# Substitutions in a minibinder against an SCP2 domain-containing protein

Target, an SCP2 domain-containing protein: MSEMTSIEISAEVRDRLNHLRVHPRETYSDLLSRLASRVQTEQPSWRVPLIYVRIQGTIRELERPIEISIEMDGEEYILYNHEYRLLAAAPDLSQGLKDIVDEFEENWDDFVLQDESTLLAGALELKEKLLSLLPGEA

Starting minibinder, 88 residues: MRIVVEREDFREFRRVLRRAVWNSNPTPEEAEELEDVLFEANRIASRAVVEGDTIYFYDRDGEYLGRVELPFSEEERERLEAIARRRR

A model of the two together, with the target as the first chain:
Amino acid sequence: MSEMTSIEISAEVRDRLNHLRVHPRETYSDLLSRLASRVQTEQPSWRVPLIYVRIQGTIRELERPIEISIEMDGEEYILYNHEYRLLAAAPDLSQGLKDIVDEFEENWDDFVLQDESTLLAGALELKEKLLSLLPGEA
Amino acid sequence: MRIVVEREDFREFRRVLRRAVWNSNPTPEEAEELEDVLFEANRIASRAVVEGDTIYFYDRDGEYLGRVELPFSEEERERLEAIARRRR
Repeated sequence: MSEMTSIEISAEVRDRLNHLRVHPRETYSDLLSRLASRVQTEQPSWRVPLIYVRIQGTIRELERPIEISIEMDGEEYILYNHEYRLLAAAPDLSQGLKDIVDEFEENWDDFVLQDESTLLAGALELKEKLLSLLPGEA
Repeated sequence: MRIVVEREDFREFRRVLRRAVWNSNPTPEEAEELEDVLFEANRIASRAVVEGDTIYFYDRDGEYLGRVELPFSEEERERLEAIARRRR
């Protein structure tokens, strides 16, 4: 007999937990262990607006600012925006923000400037989101 | 073969992962879900270990966070090996 224990949860709680999985085959035990670990190591977080980006070497003002979330993990700042697939880790915020701008430029090069015939449907969605930030480039 | 990728190289690692996801010929929904999972894993983890078709993610304390199954082409493996050989 294994030394596993069990807990009873409602179907509503189970469904909410399913939204937190990192992949479809993650067991509930793995999920709960990961969440407990994150709570124990939760870092202070804040957000800053990204207003200016660089595309093809030129500084451009975004149609609307996007929020960059900032967290600490050890001695590194983790900067991210999930919607636009921006992620950087750096020892200081200035470098981290520079890395975010670099990644925005790379995403623009990879998804906006590429021939649409070479992009899959998921990549086309990111392209559309990026173009919405700089409508004059469409 | 075991390939270790550290967080400082995750930007290039994510580009390889995205290519691998799309080369696995997924539906749009499958690709989006897998990209979301990989993005979050890369945000949380400080180390990734690629062994065969499996990626294992670990945090900065060395704790196992989870794994993702993702086949890599020969070209993608060569890029992963190149990333792992670099030092910061």

The target site combined an acidic helical surface (Asp99 to Asp110), a stretch from Leu120 to Glu125, and a strand region bearing Glu71, Asp73, Glu76, Tyr80, Arg85 and Leu87. The binder faced it mainly with its first two helices and two loops. All structures and outcomes were computed predictions, not laboratory measurements.

## R15M and L65F

The complex bearing R15M and L65F was predicted to be looser than the starting complex. In binder helix 1, Arg15 had formed a salt bridge with target Glu106, which neutral methionine only grazed. Binder strand position 65 lost a marginal contact with target Arg34. The missing salt bridge was a plausible cause, although the substitutions were not separated.

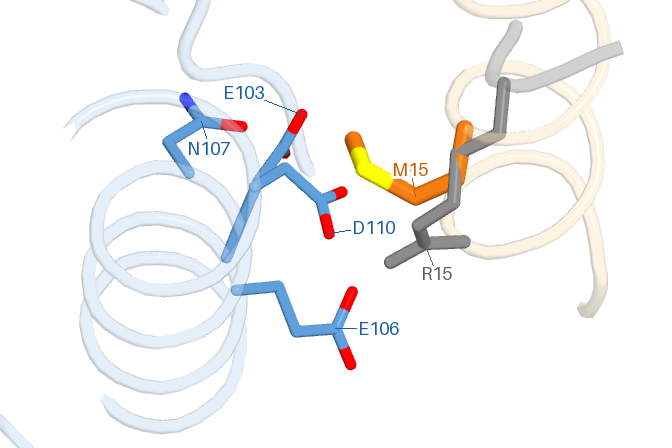
R15M, with the old side chain gray, the new one orange, and target Glu103, Glu106, Asn107 and Asp110 blue. Here and below, any dashes link polar atoms that lie close in one sampled model; some don't hold up in repeat predictions, and the text doesn't count them.

## R60Y and R67K

After R60Y and R67K, the binder was expected to lose affinity relative to the start. Its loop residue Arg60 had paired with target Asp73, and its strand residue Arg67 had made a backbone hydrogen bond to target His23. Neither replacement held a steady contact, and the binder shifted. The starting design was retained.

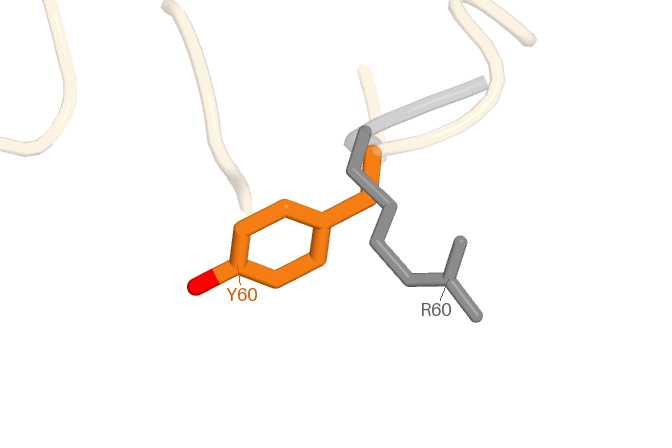
R60Y, with the old binder laid onto the new pose and no target residue close enough to draw.

## W22Y and E32R

Benchmarked against the start, the W22Y/E32R candidate ranked higher for predicted binding. In binder helix 1, Tyr22 kept tryptophan's contact with target Leu120 and exchanged target Gly122 for Ala123. In binder helix 2, Glu32 had lain near the like-charged target Glu125. Arginine made only slight contact there but may have relieved that repulsion. The pose shifted, bringing binder Pro26 against target Leu120. Both substitutions were carried forward, their separate contributions unknown.

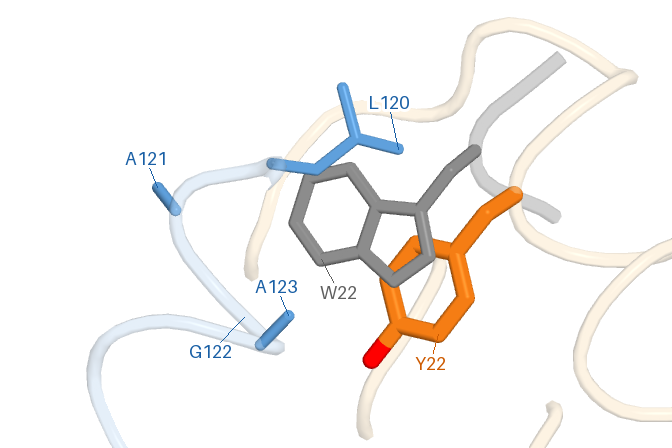
W22Y beside target Leu120, Ala121, Gly122 and Ala123.

## R79A

Incorporating R79A was predicted to leave affinity about unchanged, and it was not kept. Neither arginine nor alanine at this position in binder helix 3 steadily touched the target, although the pose moved.

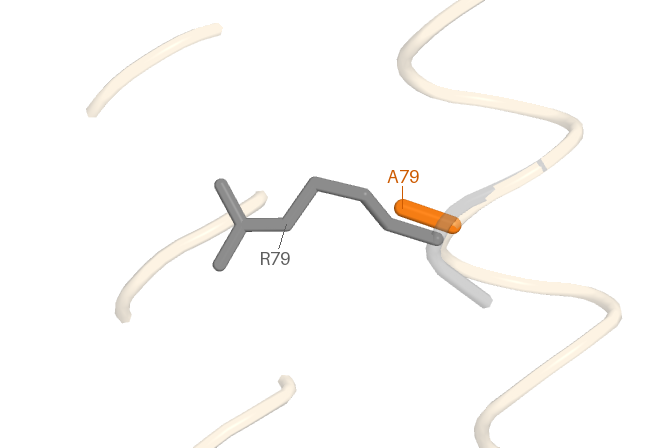
R79A, with no target residue near enough to show.

## R43F and R60K

The modelled complex with R43F and R60K was far looser than with the best design so far. Binder Arg43, in helix 2, had paired with target Glu71 and rested against target Tyr80 and Leu87, while binder Arg60 had paired with target Asp73. The candidate could not be placed reliably, so disruption of these pairings remained only a possible explanation.

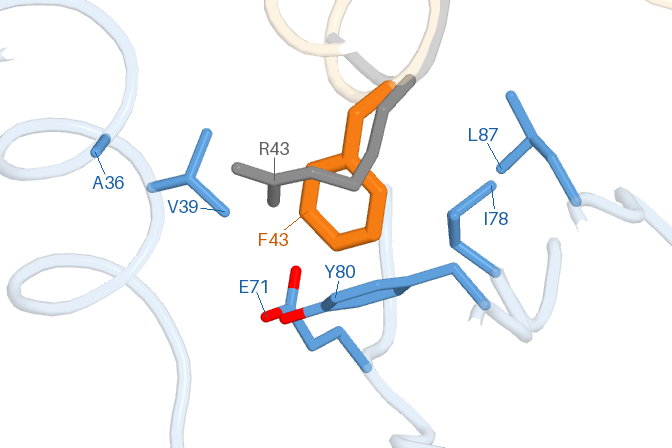
R43F laid onto the earlier design's pose, with target residues including Glu71, Ile78, Tyr80 and Leu87.

## R14A and R15F

After R14A and R15F, the binder showed a large loss in predicted affinity. Its Arg14 had linked two parts of the target, hydrogen bonding to the Leu87 backbone and pairing with Glu103. Its Arg15 had paired with target Glu106 and Asp110. Alanine made no lasting contact and phenylalanine only brushed Asp110, suggesting that this acidic surface favored long, positive side chains.

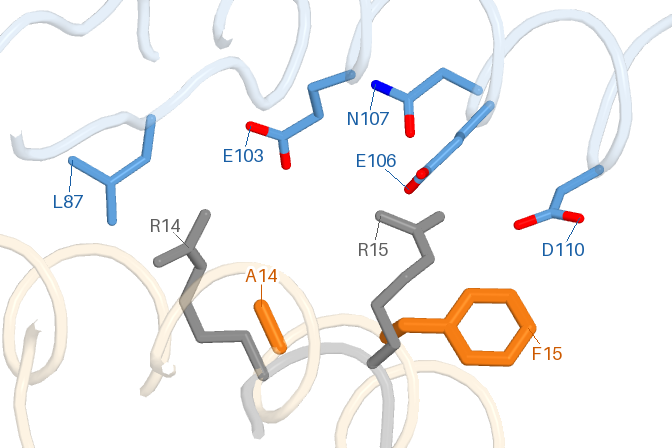
R14A and R15F with target Leu87, Glu103, Glu106, Asn107 and Asp110.

## E76D

Against the best design so far, E76D ranked about equally for computed binding and was not retained. Binder position 76, in helix 3, had no stable target contact with either acidic side chain. Binder Arg15 lost its packing against target Glu106 without evident cost.

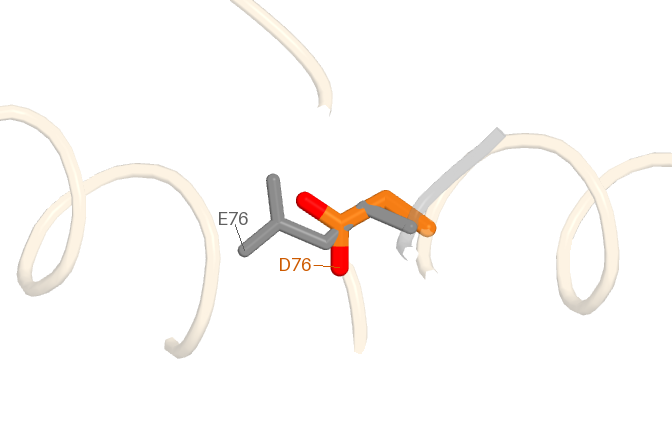
E76D in the binder, with no target residue within drawing distance.

## E33L and R60Y

Incorporating E33L and R60Y reduced predicted affinity. Binder position 33, in helix 2, lost a faint contact with target Arg21. Binder Tyr60 lay against target Gly74 but lacked arginine's salt bridge to target Asp73, and a new backbone hydrogen bond between binder Leu65 and target Arg34 apparently did not compensate. Both candidates containing R60Y had thus fared worse, though neither isolated it.

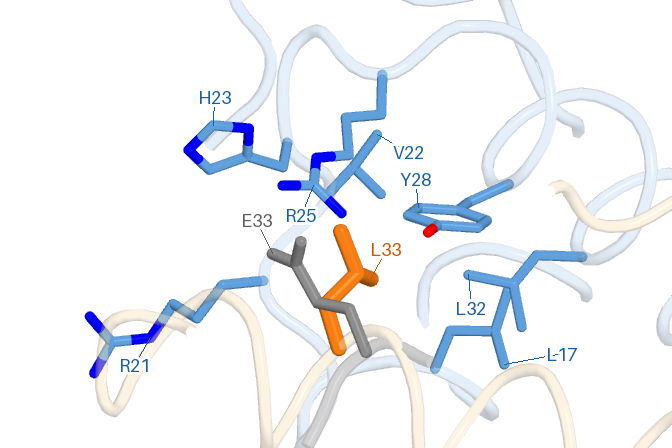
E33L with target residues including Arg21, Val22, His23 and Arg25.

## Y22L

The Y22L complex was predicted to be about as tight as that of the best design so far. Binder Leu22 still rested on target Leu120 but no longer on Ala123, suggesting that an aromatic ring was dispensable here. The binder kept Tyr22.

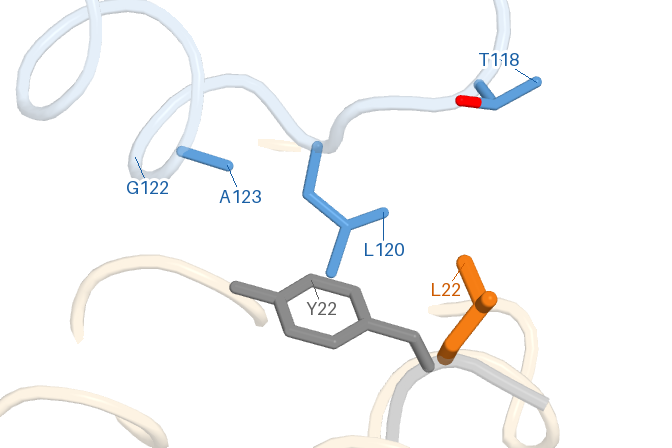
Y22L near target Thr118, Leu120, Gly122 and Ala123.

## N25I

After N25I, the binder gained predicted affinity, and the substitution was carried forward. Its loop residue Asn25 had made no steady contact, and isoleucine only grazed target Leu120. The pose shifted, however. Binder Arg18 gained a salt bridge to target Glu103 and a hydrogen bond to the target Arg85 backbone, while binder Tyr22 and Pro26 left Leu120. The benefit may have come from this repositioning more than from isoleucine's own contact.

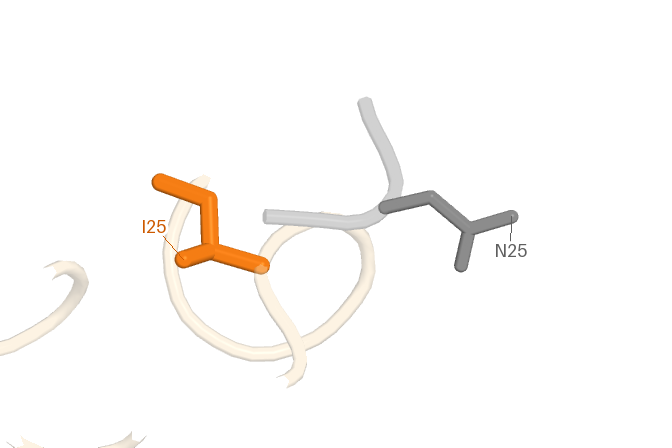
N25I, with no target residue close enough to appear.

## F39G

Compared with the new best design, F39G ranked lower for predicted binding. Phe39, in binder helix 2, had nestled against target Tyr80, His82, Arg85, Leu86 and Leu87. Glycine scarcely reached Leu87, and the binder moved. Loss of the ring's broad packing surface probably mattered, and glycine also tends to destabilize helices.

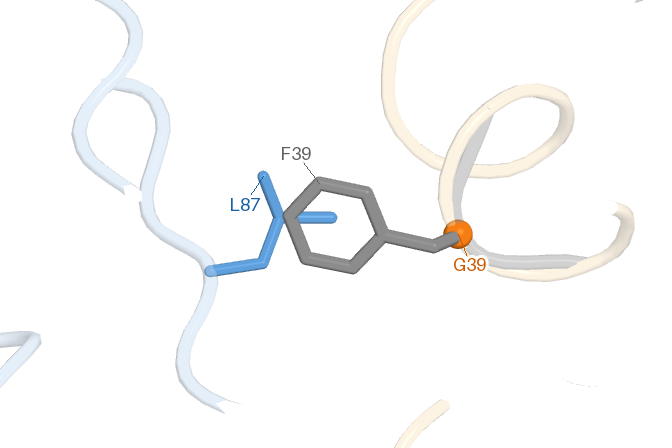
F39G near target Leu87, with the old binder laid onto the new pose.

## R11H

Incorporating R11H was expected to reduce affinity. In binder helix 1, Arg11 had formed salt bridges with target Asp102 and Glu106. In a shifted pose, histidine packed against the same acidic patch and hydrogen bonded to Glu106, but formed neither bridge. Because histidine is mostly neutral, this suggested that charge mattered beyond contact alone.

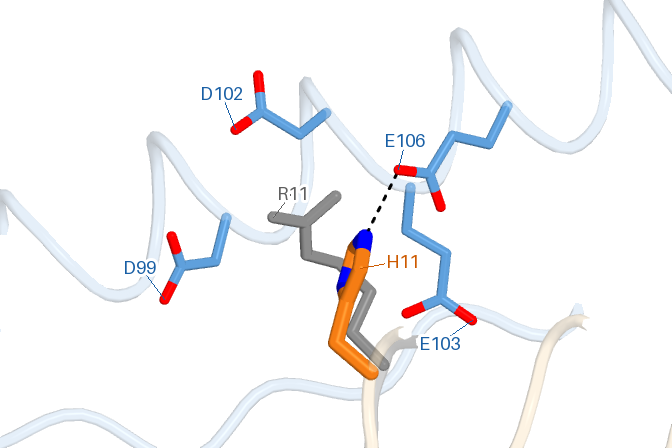
R11H facing target Asp99, Asp102, Glu103 and Glu106.

## R7K and N42L

The complex bearing R7K and N42L was computed to be looser than with the best design so far. Lysine at binder loop position 7 preserved the salt bridges to target Asp73 and Glu76 but lost arginine's packing on target Ala89. Binder position 42, in helix 2, only skimmed target Leu87 before and after. Binder Arg19 also lost its bridge to target Asp110. Neither substitution could be blamed alone.

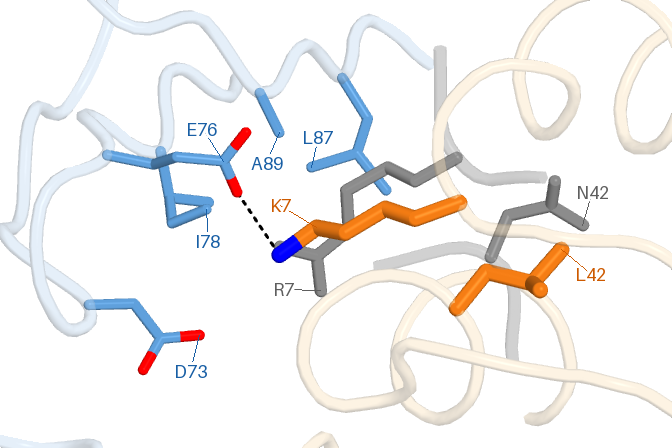
R7K and N42L with target Asp73, Glu76, Ile78, Leu87 and Ala89.

## T27E and I44L

After T27E and I44L, the binder showed a gain in predicted affinity, and both were carried forward. Binder loop position 27 made no steady contact in either form. In binder helix 2, Ile44 had lightly touched target Arg38 and Asp73, and leucine brushed only the latter. The pose shifted and binder Arg60 settled against target Gly74, but the contacts did not clearly explain the gain.

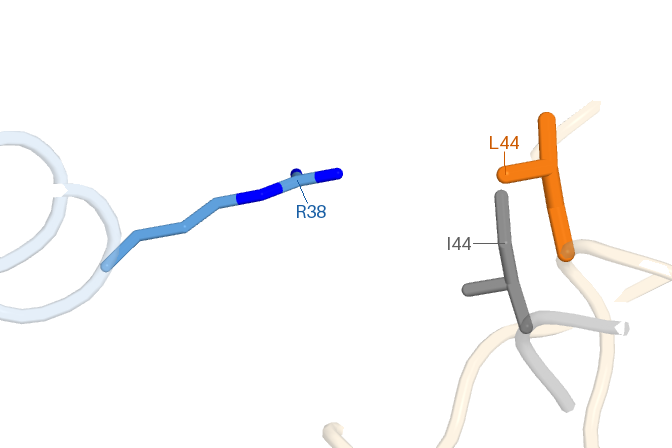
I44L beside target Arg38.

## R19Y and F39Y

Benchmarked against the updated best design, the R19Y/F39Y candidate ranked lower for modelled binding. In binder helix 1, Arg19 had paired with target Asp110, whereas tyrosine found no stable partner. Binder Tyr39 kept most of phenylalanine's packing, except on target Tyr80, and added hydrogen bonds to the target backbone at Asn81, His82 and Leu86. The lost salt bridge, or the cost of burying a hydroxyl, may have outweighed them.

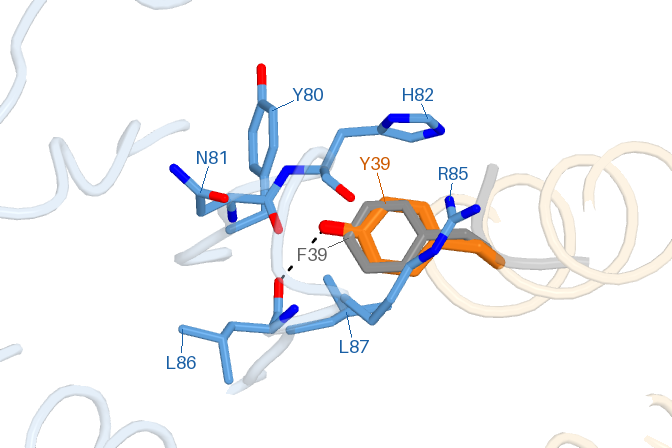
F39Y among target Tyr80, Asn81, His82, Arg85, Leu86 and Leu87.

## E35L

Incorporating E35L sharply reduced predicted affinity. Glu35, in binder helix 2, had both packed against target Arg85 and formed a salt bridge with it, and leucine kept only the packing. Binder Arg18 also lost its hydrogen bond to that residue's backbone, and binder Arg15 and Arg19 stopped packing against target Asp110. The charge pair may therefore have helped position both helices.

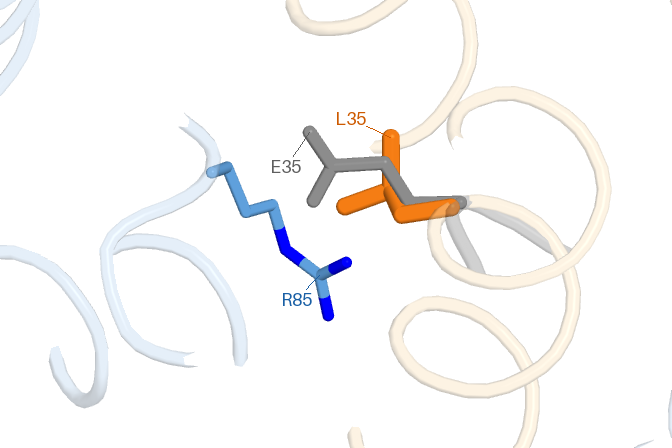
E35L beside target Arg85, with the old binder laid onto the new pose.

## R43A

The R43A complex was predicted to be looser than that of the best design so far. Alanine still touched target Leu87 but lost the salt bridge to target Glu71 and the packing on Tyr80. The binder shifted, and its Arg7 and Arg60 each lost an interaction with target Asp73. Arginine's charge and length probably both helped anchor this edge.

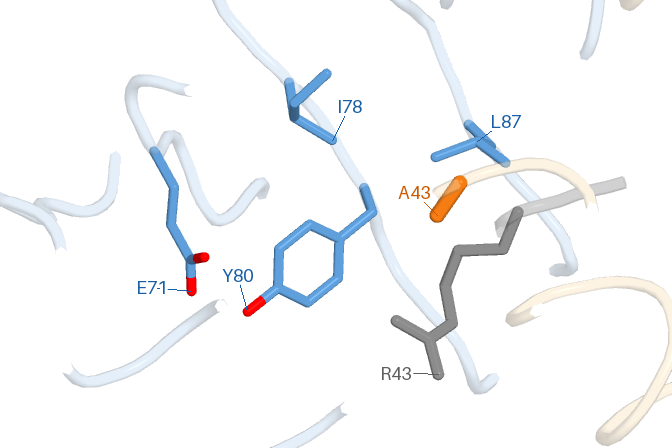
R43A with target Glu71, Ile78, Tyr80 and Leu87.

## The final design and what the target favored

The best design overall carried W22Y, N25I, T27E, E32R and I44L. It ranked far above the start for predicted binding, with a confidently modelled interface.

Final sequence: MRIVVEREDFREFRRVLRRAVYNSIPEPEEARELEDVLFEANRLASRAVVEGDTIYFYDRDGEYLGRVELPFSEEERERLEAIARRRR

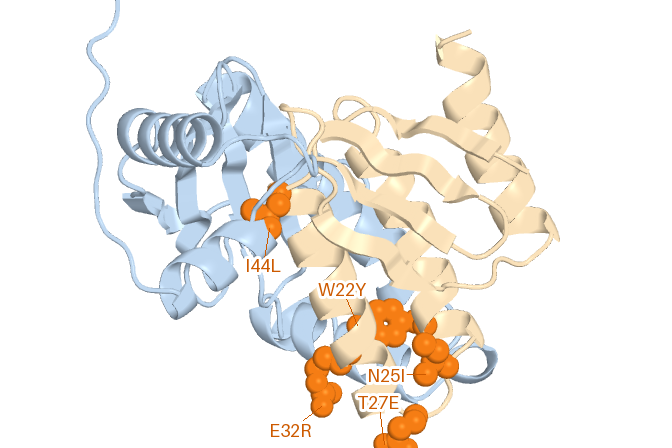
The final complex, with the target pale blue, the binder pale orange and side chains that differ from the start as orange spheres.

The predictions favored a binder that met the target's acidic surfaces with arginines. Binder positions 11, 14, 15, 18 and 19 faced the helical patch, while 7, 43 and 60 reached target Glu71, Asp73 and Glu76. Single substitutions supported this at 11 and 43, and the rest was inferred from paired substitutions or contacts. Around target Arg85, the preference was for acidic binder residues, notably Glu35 with Asp36 alongside, and for the aromatic bulk of binder Phe39.

Binder position 22 accepted tyrosine or leucine, and binder Arg32 ultimately paired with target Glu125. The gains came from such peripheral positions, always with a shift in pose. The predictions argued against neutralizing the salt-bridging residues, removing the ring at position 39, or trading charge pairs for hydrophobic bulk.